# Editing a minibinder against CbiX

The target was the cobalamin biosynthesis protein CbiX from Herpetosiphon, or possibly one domain of it. The site consisted mostly of loops, with a few helical residues, and mixed aromatic rings with charged side chains and exposed backbone.

Target sequence: MHGLLIIGHGSLLPASGATMLRLAARLRERGVAALAEAGFLNYSQPDLAQATARLVEQGATEISVLPYFLIDGYFVQVTLRQQVEQIASYYPHVAFNLAPAFGEHPALAQLVQKRADQAWPALEYAQAGLLILVHGSPRPASNAPIQAVAERVLQATPWAAVQVCFMDLNEPSIPAALDELIAQGLEQIVAVPYFIQFGSHVREDLPEIIQAGRERHVHVQIVLAQHLDYDELLIDVLTDRAAERRSIHG

Starting binder, a helical minibinder of 63 residues: MSLYDELTPEQQKAFDVVQRIADRKFPRIKELIAASETAEQLVSLLEEVQEAKGYDGGLEMFA

In silico complex, binder last:
């Protein structure tokens, strides 16, 4: 019996795992696998071991671990992989698969566009720019899937410009990208936070950066969209990741 | 610091941010920096701290 285990980072905030529980429920309802559970690397329960035990108690003989992460960073490539390998050694009769993060899955471009449309209904895209707001990484190659998502957005919707920009570490910065689009003559800009969790960056830092941009460019309309929270499009991503069945053994 | 000089500009920015965090609140991070023997070990630590920063209370894993 195939079980899905959706694993996120976790949070000290209450109810932070509600999105992952909804996704697990929807995967069961869609019939993607017989069993599905959510679990967390840190702070939140159930942890990886507890969620695995629940699946095994329900009769799972194959478990696909699905990272609830946009990018294959340290937590997916090191932390989660090590924990999955450790737990798999405890269950030698269970086949374990570990999927990659969401990466550049086509549904992510659709979700970015959906958030932009929700933030600015009926926008004339040919006169507008889209910024995709990213945290930043000391390994810039980790951002390559995000650039691919941006390219898909531009291919599907005729924005005057689509640009990935960074809070930290990488170029262009969010302020620099704003200034660049405006220097091109754009007066309508939508900014979409490329984050799957609501945290201090989404709540406080990004709004502050965007407001500073409005104050520098008083004749430009800049709208900050909602981040990449729960959406049925994420079910499509998780369904495809589950179907890959990438064995940890090779 | 000789490992610092091996870092890219982006990695040096990350190191400076992480060093300030370590000095202010998280002496465990300071110990982990000092224990790094190669640039790759140091970059892995910088990546871990940067990712933890992205979650509310995420740095508490280093407390």

All structures and outcomes here were computed, and none was measured at the bench. Each design was made from the working design, the best so far, and compared with it.

## Helices 1 and 3 beside the target's P138 and Y74

The first edit was Q11R. The binder's Q11, in helix 1, lay against target P138 and hydrogen-bonded to its backbone. As a result of Q11R, predicted affinity decreased. Arginine kept both contacts but brought a positive charge near target R139, which lost its interactions with the binder's E40, V43 and S44. Repulsion between the arginines probably unsettled that cluster, and the edit was dropped.

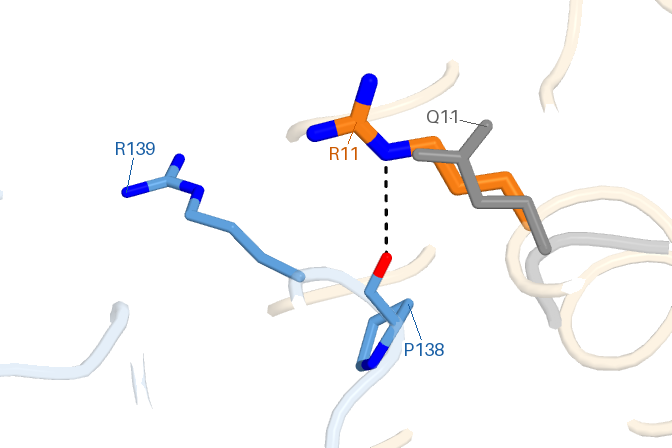
Q11R beside target P138 and R139, with the old side chain in gray, the new one in orange and target residues in blue. Only one of the repeated predictions is pictured each time, with dashes for its possible hydrogen bonds; only those that persist from model to model count as bonds in the text.

The next design carried E47Y/Y55L. The binder's E47, in helix 3, lay against target Y74 and R139, bonding to the backbone of the first and forming a salt bridge with the second. Its Y55, in the following loop, nestled against target H9, F75 and Q197. With these edits, recognition of the target was expected to deteriorate sharply. The binder could not be placed reliably, so no new contacts could be read. Losing either the charge or the loop's aromatic ring might have been responsible, and neither edit was kept.

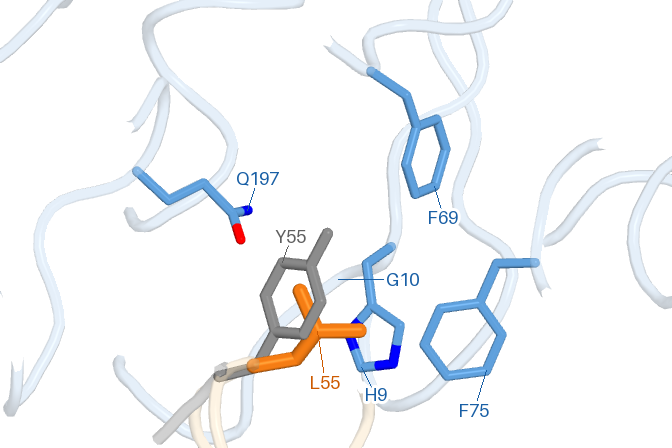
Y55L, overlaid on the working design's pose, with target H9, F69, F75 and Q197.

E48I/E51F replaced two glutamates in helix 3. The binder's E48 touched target Y74, while its E51 lay along target G73, Y74 and F75 and hydrogen-bonded to the backbone of the latter two. The pair was likely a setback for predicted binding. I48 met target F75 instead of Y74, and F51 only grazed target H9 and H135. Nearby, the binder's K53 and G54 gained hydrogen bonds, but its Q50 lost one to target G136. Phenylalanine cannot replace a carboxylate's bonds to backbone, a plausible cost, though the edits were not separated. Both were discarded.

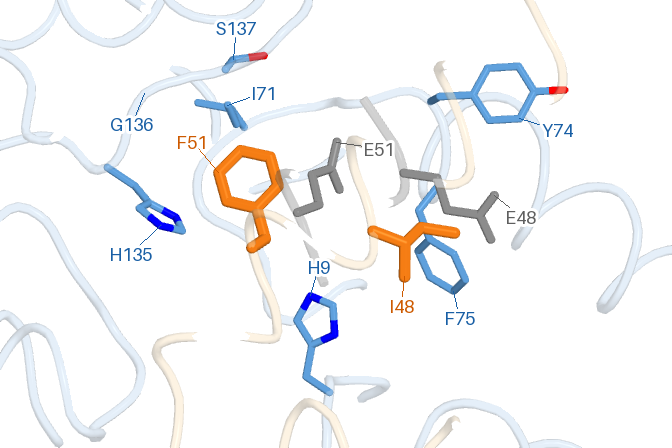
E48I/E51F near target H9, Y74, F75 and H135.

E48L changed only the binder glutamate resting on target Y74. This variant was predicted to be a stronger binder than the working design. Leucine reached both Y74 and F75 on the target, and their rings probably suited its hydrocarbon better than a carboxylate. E48L became part of the working design.

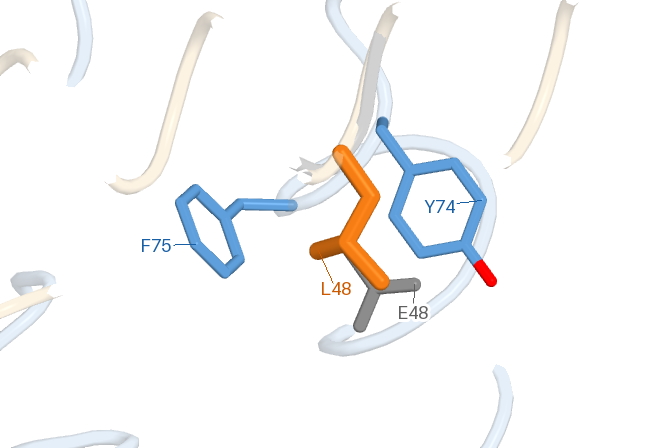
E48L beside target Y74 and F75.

## Helix 3 and the loop that follows it

S44N/D56L paired a helix 3 edit with a loop edit. The binder's S44 touched target Y74 and hydrogen-bonded to target R139. Its D56 contacted target L13, G199 and S200, bonded to the side chain and backbone of S200, and formed a salt bridge with target R203. As a result of the pair, computed affinity fell steeply. N44 preserved the serine's contacts, whereas L56 retained only target L13. The lost polar network was the likelier cause, although neither edit was tried alone. The pair was dropped.

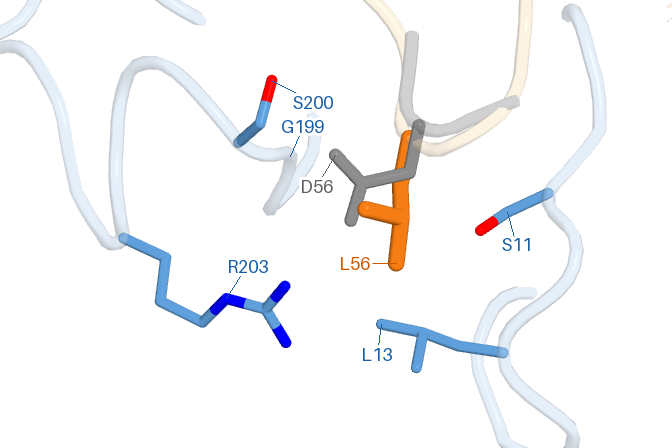
D56L among target L13, G199, S200 and R203.

S44K/Y55S replaced the same serine, along with the binder tyrosine lying against target H9, F75 and Q197. Recognition was expected to be much poorer with these edits. K44 merely brushed target Y74 and made no bond to R139, while S55 reached only target H9. The binder's Q11, V43 and E47 also lost contacts, despite some gains at E47 and K53. Serine probably left the ring's space unfilled, but lysine near target R139 could also have hurt. Neither edit was retained.

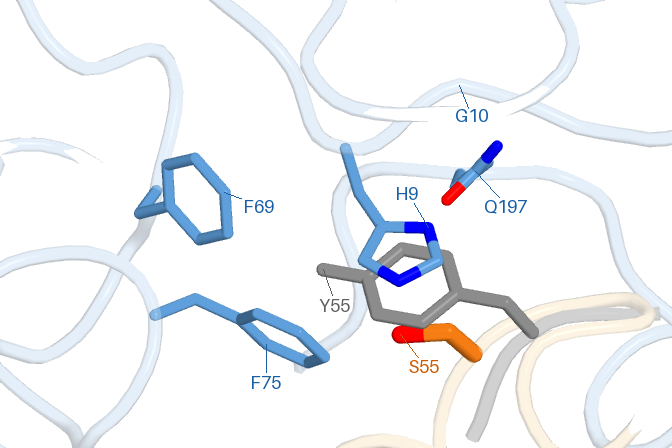
Y55S with target H9, F69, F75 and Q197.

S44N returned in S44N/E51D, which also shortened the binder glutamate bonded to the backbone of target Y74 and F75. The combination was likely a major setback for modelled binding. N44 still bonded to target R139 but no longer touched Y74. D51 kept the bond to target Y74 and contact with F75, but lost the second backbone bond and contact with G73. Aspartate seemed too short to do the whole job, though a cost from N44 could not be excluded. The working design stood.

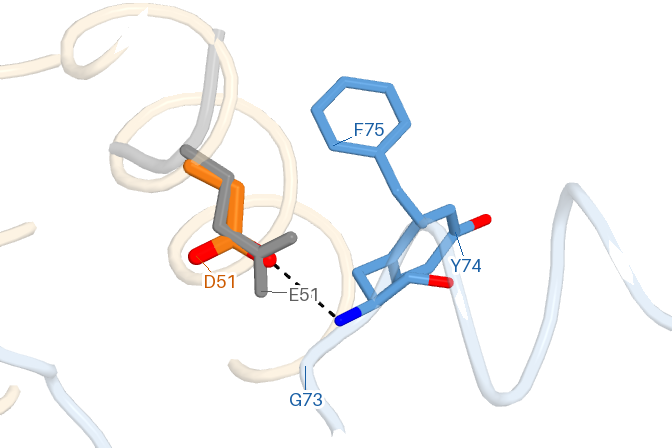
E51D beside target G73, Y74 and F75.

G54L/E60R altered two lightly engaged positions. The binder's G54, at the end of helix 3, skimmed target H135 and H201, and its E60, in helix 4, skimmed target L12 and Y43. The variant was predicted to bind more strongly than the working design. L54 settled against target H135 and F195, and R60 against target L12, while the backbone of binder K53 lost a bond to target H201. Leucine plausibly filled space that glycine had left empty, and arginine's long stem may have added nonpolar contact. The credit could not be divided, and both edits joined E48L in the working design.

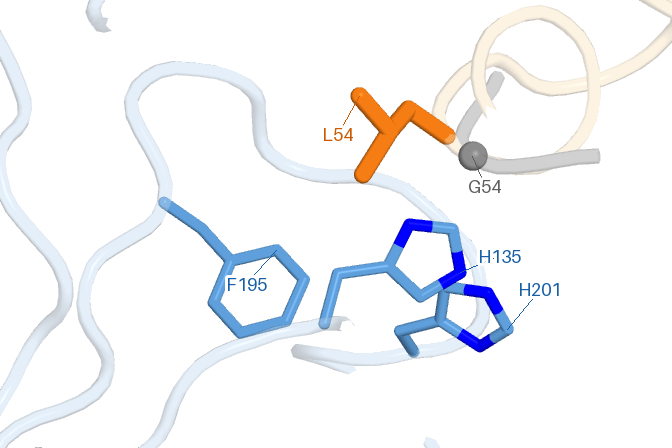
G54L with target H135, F195 and H201.

## The middle of helix 3 and the N-terminus

L48K replaced the binder leucine lying on target Y74 and F75. Predicted affinity held about level after this edit. Lysine touched both rings too, presumably through its methylene chain. The earlier gain at this position may therefore have come from covering both rings, from removing a negative charge, or from both. Leucine stayed.

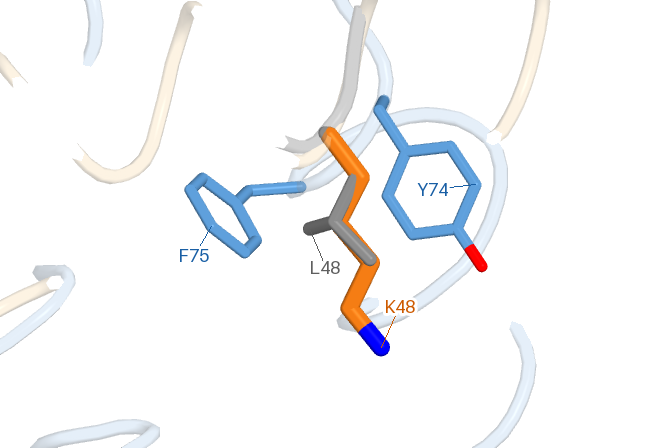
L48K beside target Y74 and F75.

M1S changed the binder's first residue, which had no persistent contact with the target. Recognition was expected to continue essentially unaltered. Serine made no lasting contact either, consistent with a position outside the interface, and the edit was not adopted.

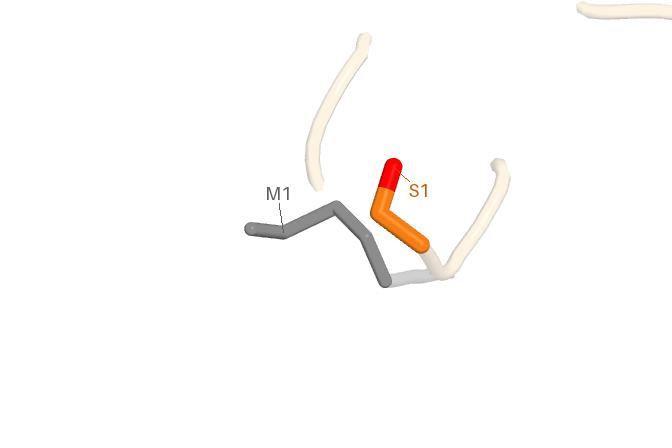
M1S, with no target residue near enough to be drawn.

Q50N shortened a helix 3 residue that touched target H135, P138 and L169 and bonded to the backbone of target G136. The edit was likely a wash for predicted binding. N50 kept the G136 bond and the P138 contact but gave up the other two. Elsewhere, the binder's K53 lost its salt bridge to target D168, L46 lost contact with target P138, and D56 traded contact with target G199 for a backbone bond to target L12. The retained amide bond may have been what mattered most. Glutamine remained.

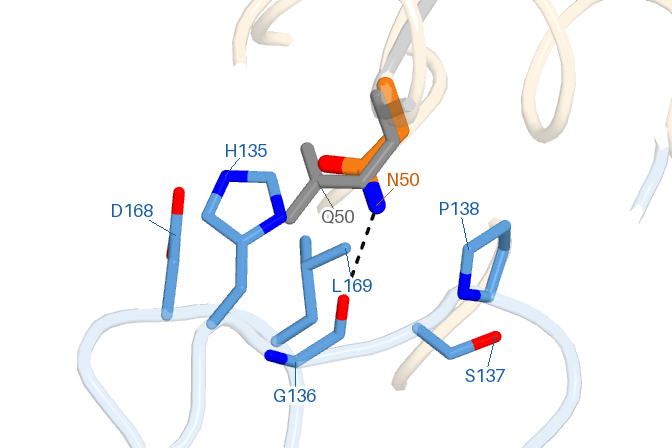
Q50N among target H135, G136, P138 and L169.

## The flanks of the site

E10D/S44D introduced two aspartates. The binder's E10, in helix 1, rested on target P140, and its S44 touched target Y74 and bonded to R139. This variant was predicted to be a weaker binder than the working design. D10 kept its contact and added a hydrogen bond to target N170, while D44 stayed on target Y74 and formed a salt bridge with R139. These contacts did not explain the decline, and both edits were dropped.

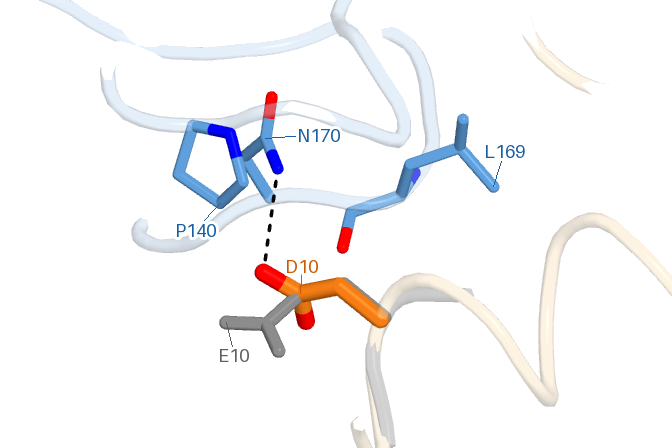
E10D near target P140, L169 and N170.

M61Y changed a helix 4 residue whose side chain met target F75 and whose backbone bonded to target Y43. As a result of the edit, modelled affinity decreased. The backbone bond survived, but the F75 contact disappeared. Flexible methionine could probably reach that ring in a way that rigid tyrosine could not, and it stayed in the working design.

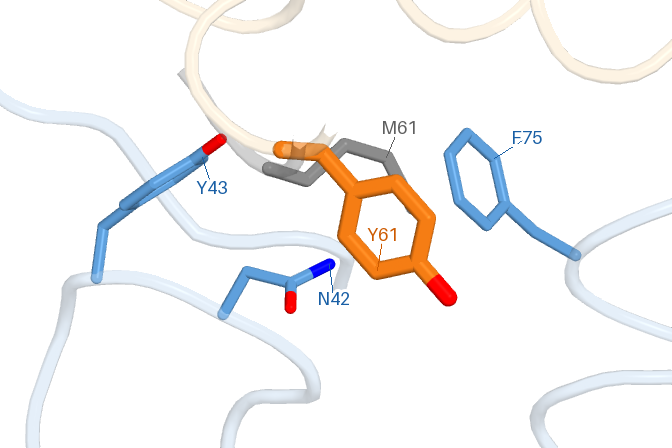
M61Y with target N42, Y43 and F75.

Q11E/L48D replaced the binder glutamine bonded to the backbone of target P138 and the leucine covering target Y74 and F75. With both edits, recognition was expected to deteriorate severely. No dependable pose emerged from which to read contacts. Glutamate lacks the amide that can donate a hydrogen bond to backbone, and a short, charged aspartate is a poor cover for aromatic rings, so either could have contributed. Neither was kept.

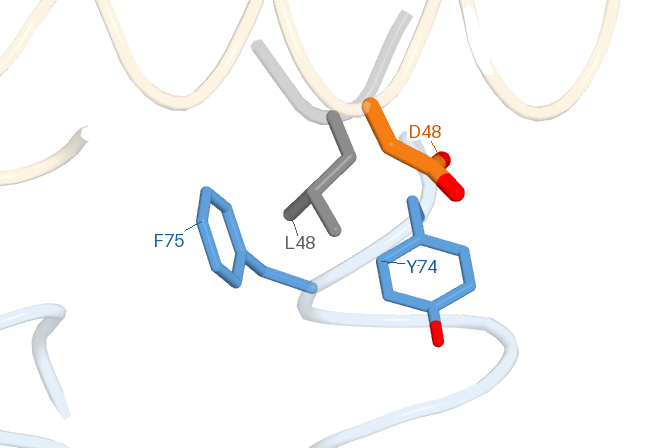
L48D with target Y74 and F75.

K53R exchanged the helix 3 lysine that formed a salt bridge with target D168. The edit likely made little difference to predicted binding. Arginine preserved the bridge and its backbone bonded to target H201, while the binder's D56 gained a bond to target S200. Either positive side chain appeared to serve, and lysine was retained.

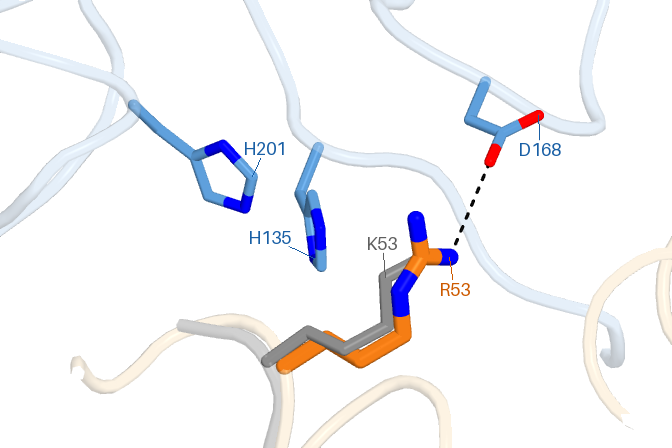
K53R with target H135, D168 and H201.

## What the target wanted

The best design overall carried E48L/G54L/E60R. It was predicted to bind far better than the starting binder, with a confidently modelled interface.

Final sequence: MSLYDELTPEQQKAFDVVQRIADRKFPRIKELIAASETAEQLVSLLELVQEAKLYDGGLRMFA

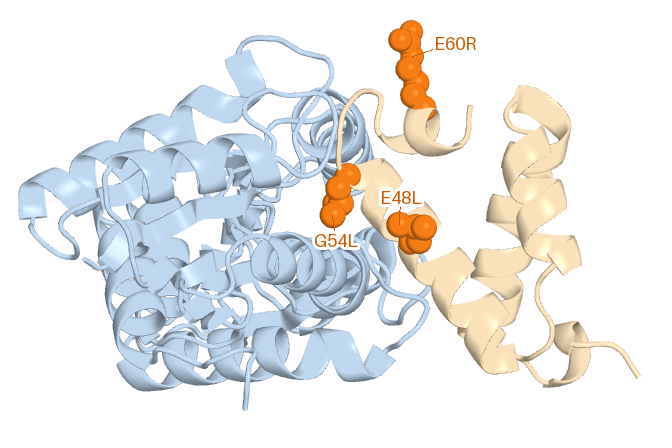
The final complex, with the target in pale blue, the binder in pale orange and side chains that differ from the start as orange spheres.

Helix 3 and the following loop carried most of the interface. The predictions favored a leucine or lysine at binder position 48, covering target Y74 and F75, and a flexible methionine at 61, reaching F75. They also favored leucine at 54, against target H135 and F195, together with arginine at 60, against target L12.

Among the binder's polar residues, the predictions favored neutral Q11 at target P138, small S44 and acidic E47 at target R139, full-length E51 at the backbone of target Y74 and F75, and acidic D56 at target S200 and R203. The aromatic Y55, against target H9, F75 and Q197, also appeared worth keeping. Apart from Q11, these preferences rested only on paired edits and were less certain. Position 50 accepted either amide, 53 either lysine or arginine, and the N-terminus a serine.

The predictions argued against placing a positive charge near target R139, shortening or removing the carboxylates at binder positions 47, 51 and 56, shrinking Y55, or putting tyrosine at 61. Added hydrogen bonds and salt bridges did not by themselves ensure better predicted binding.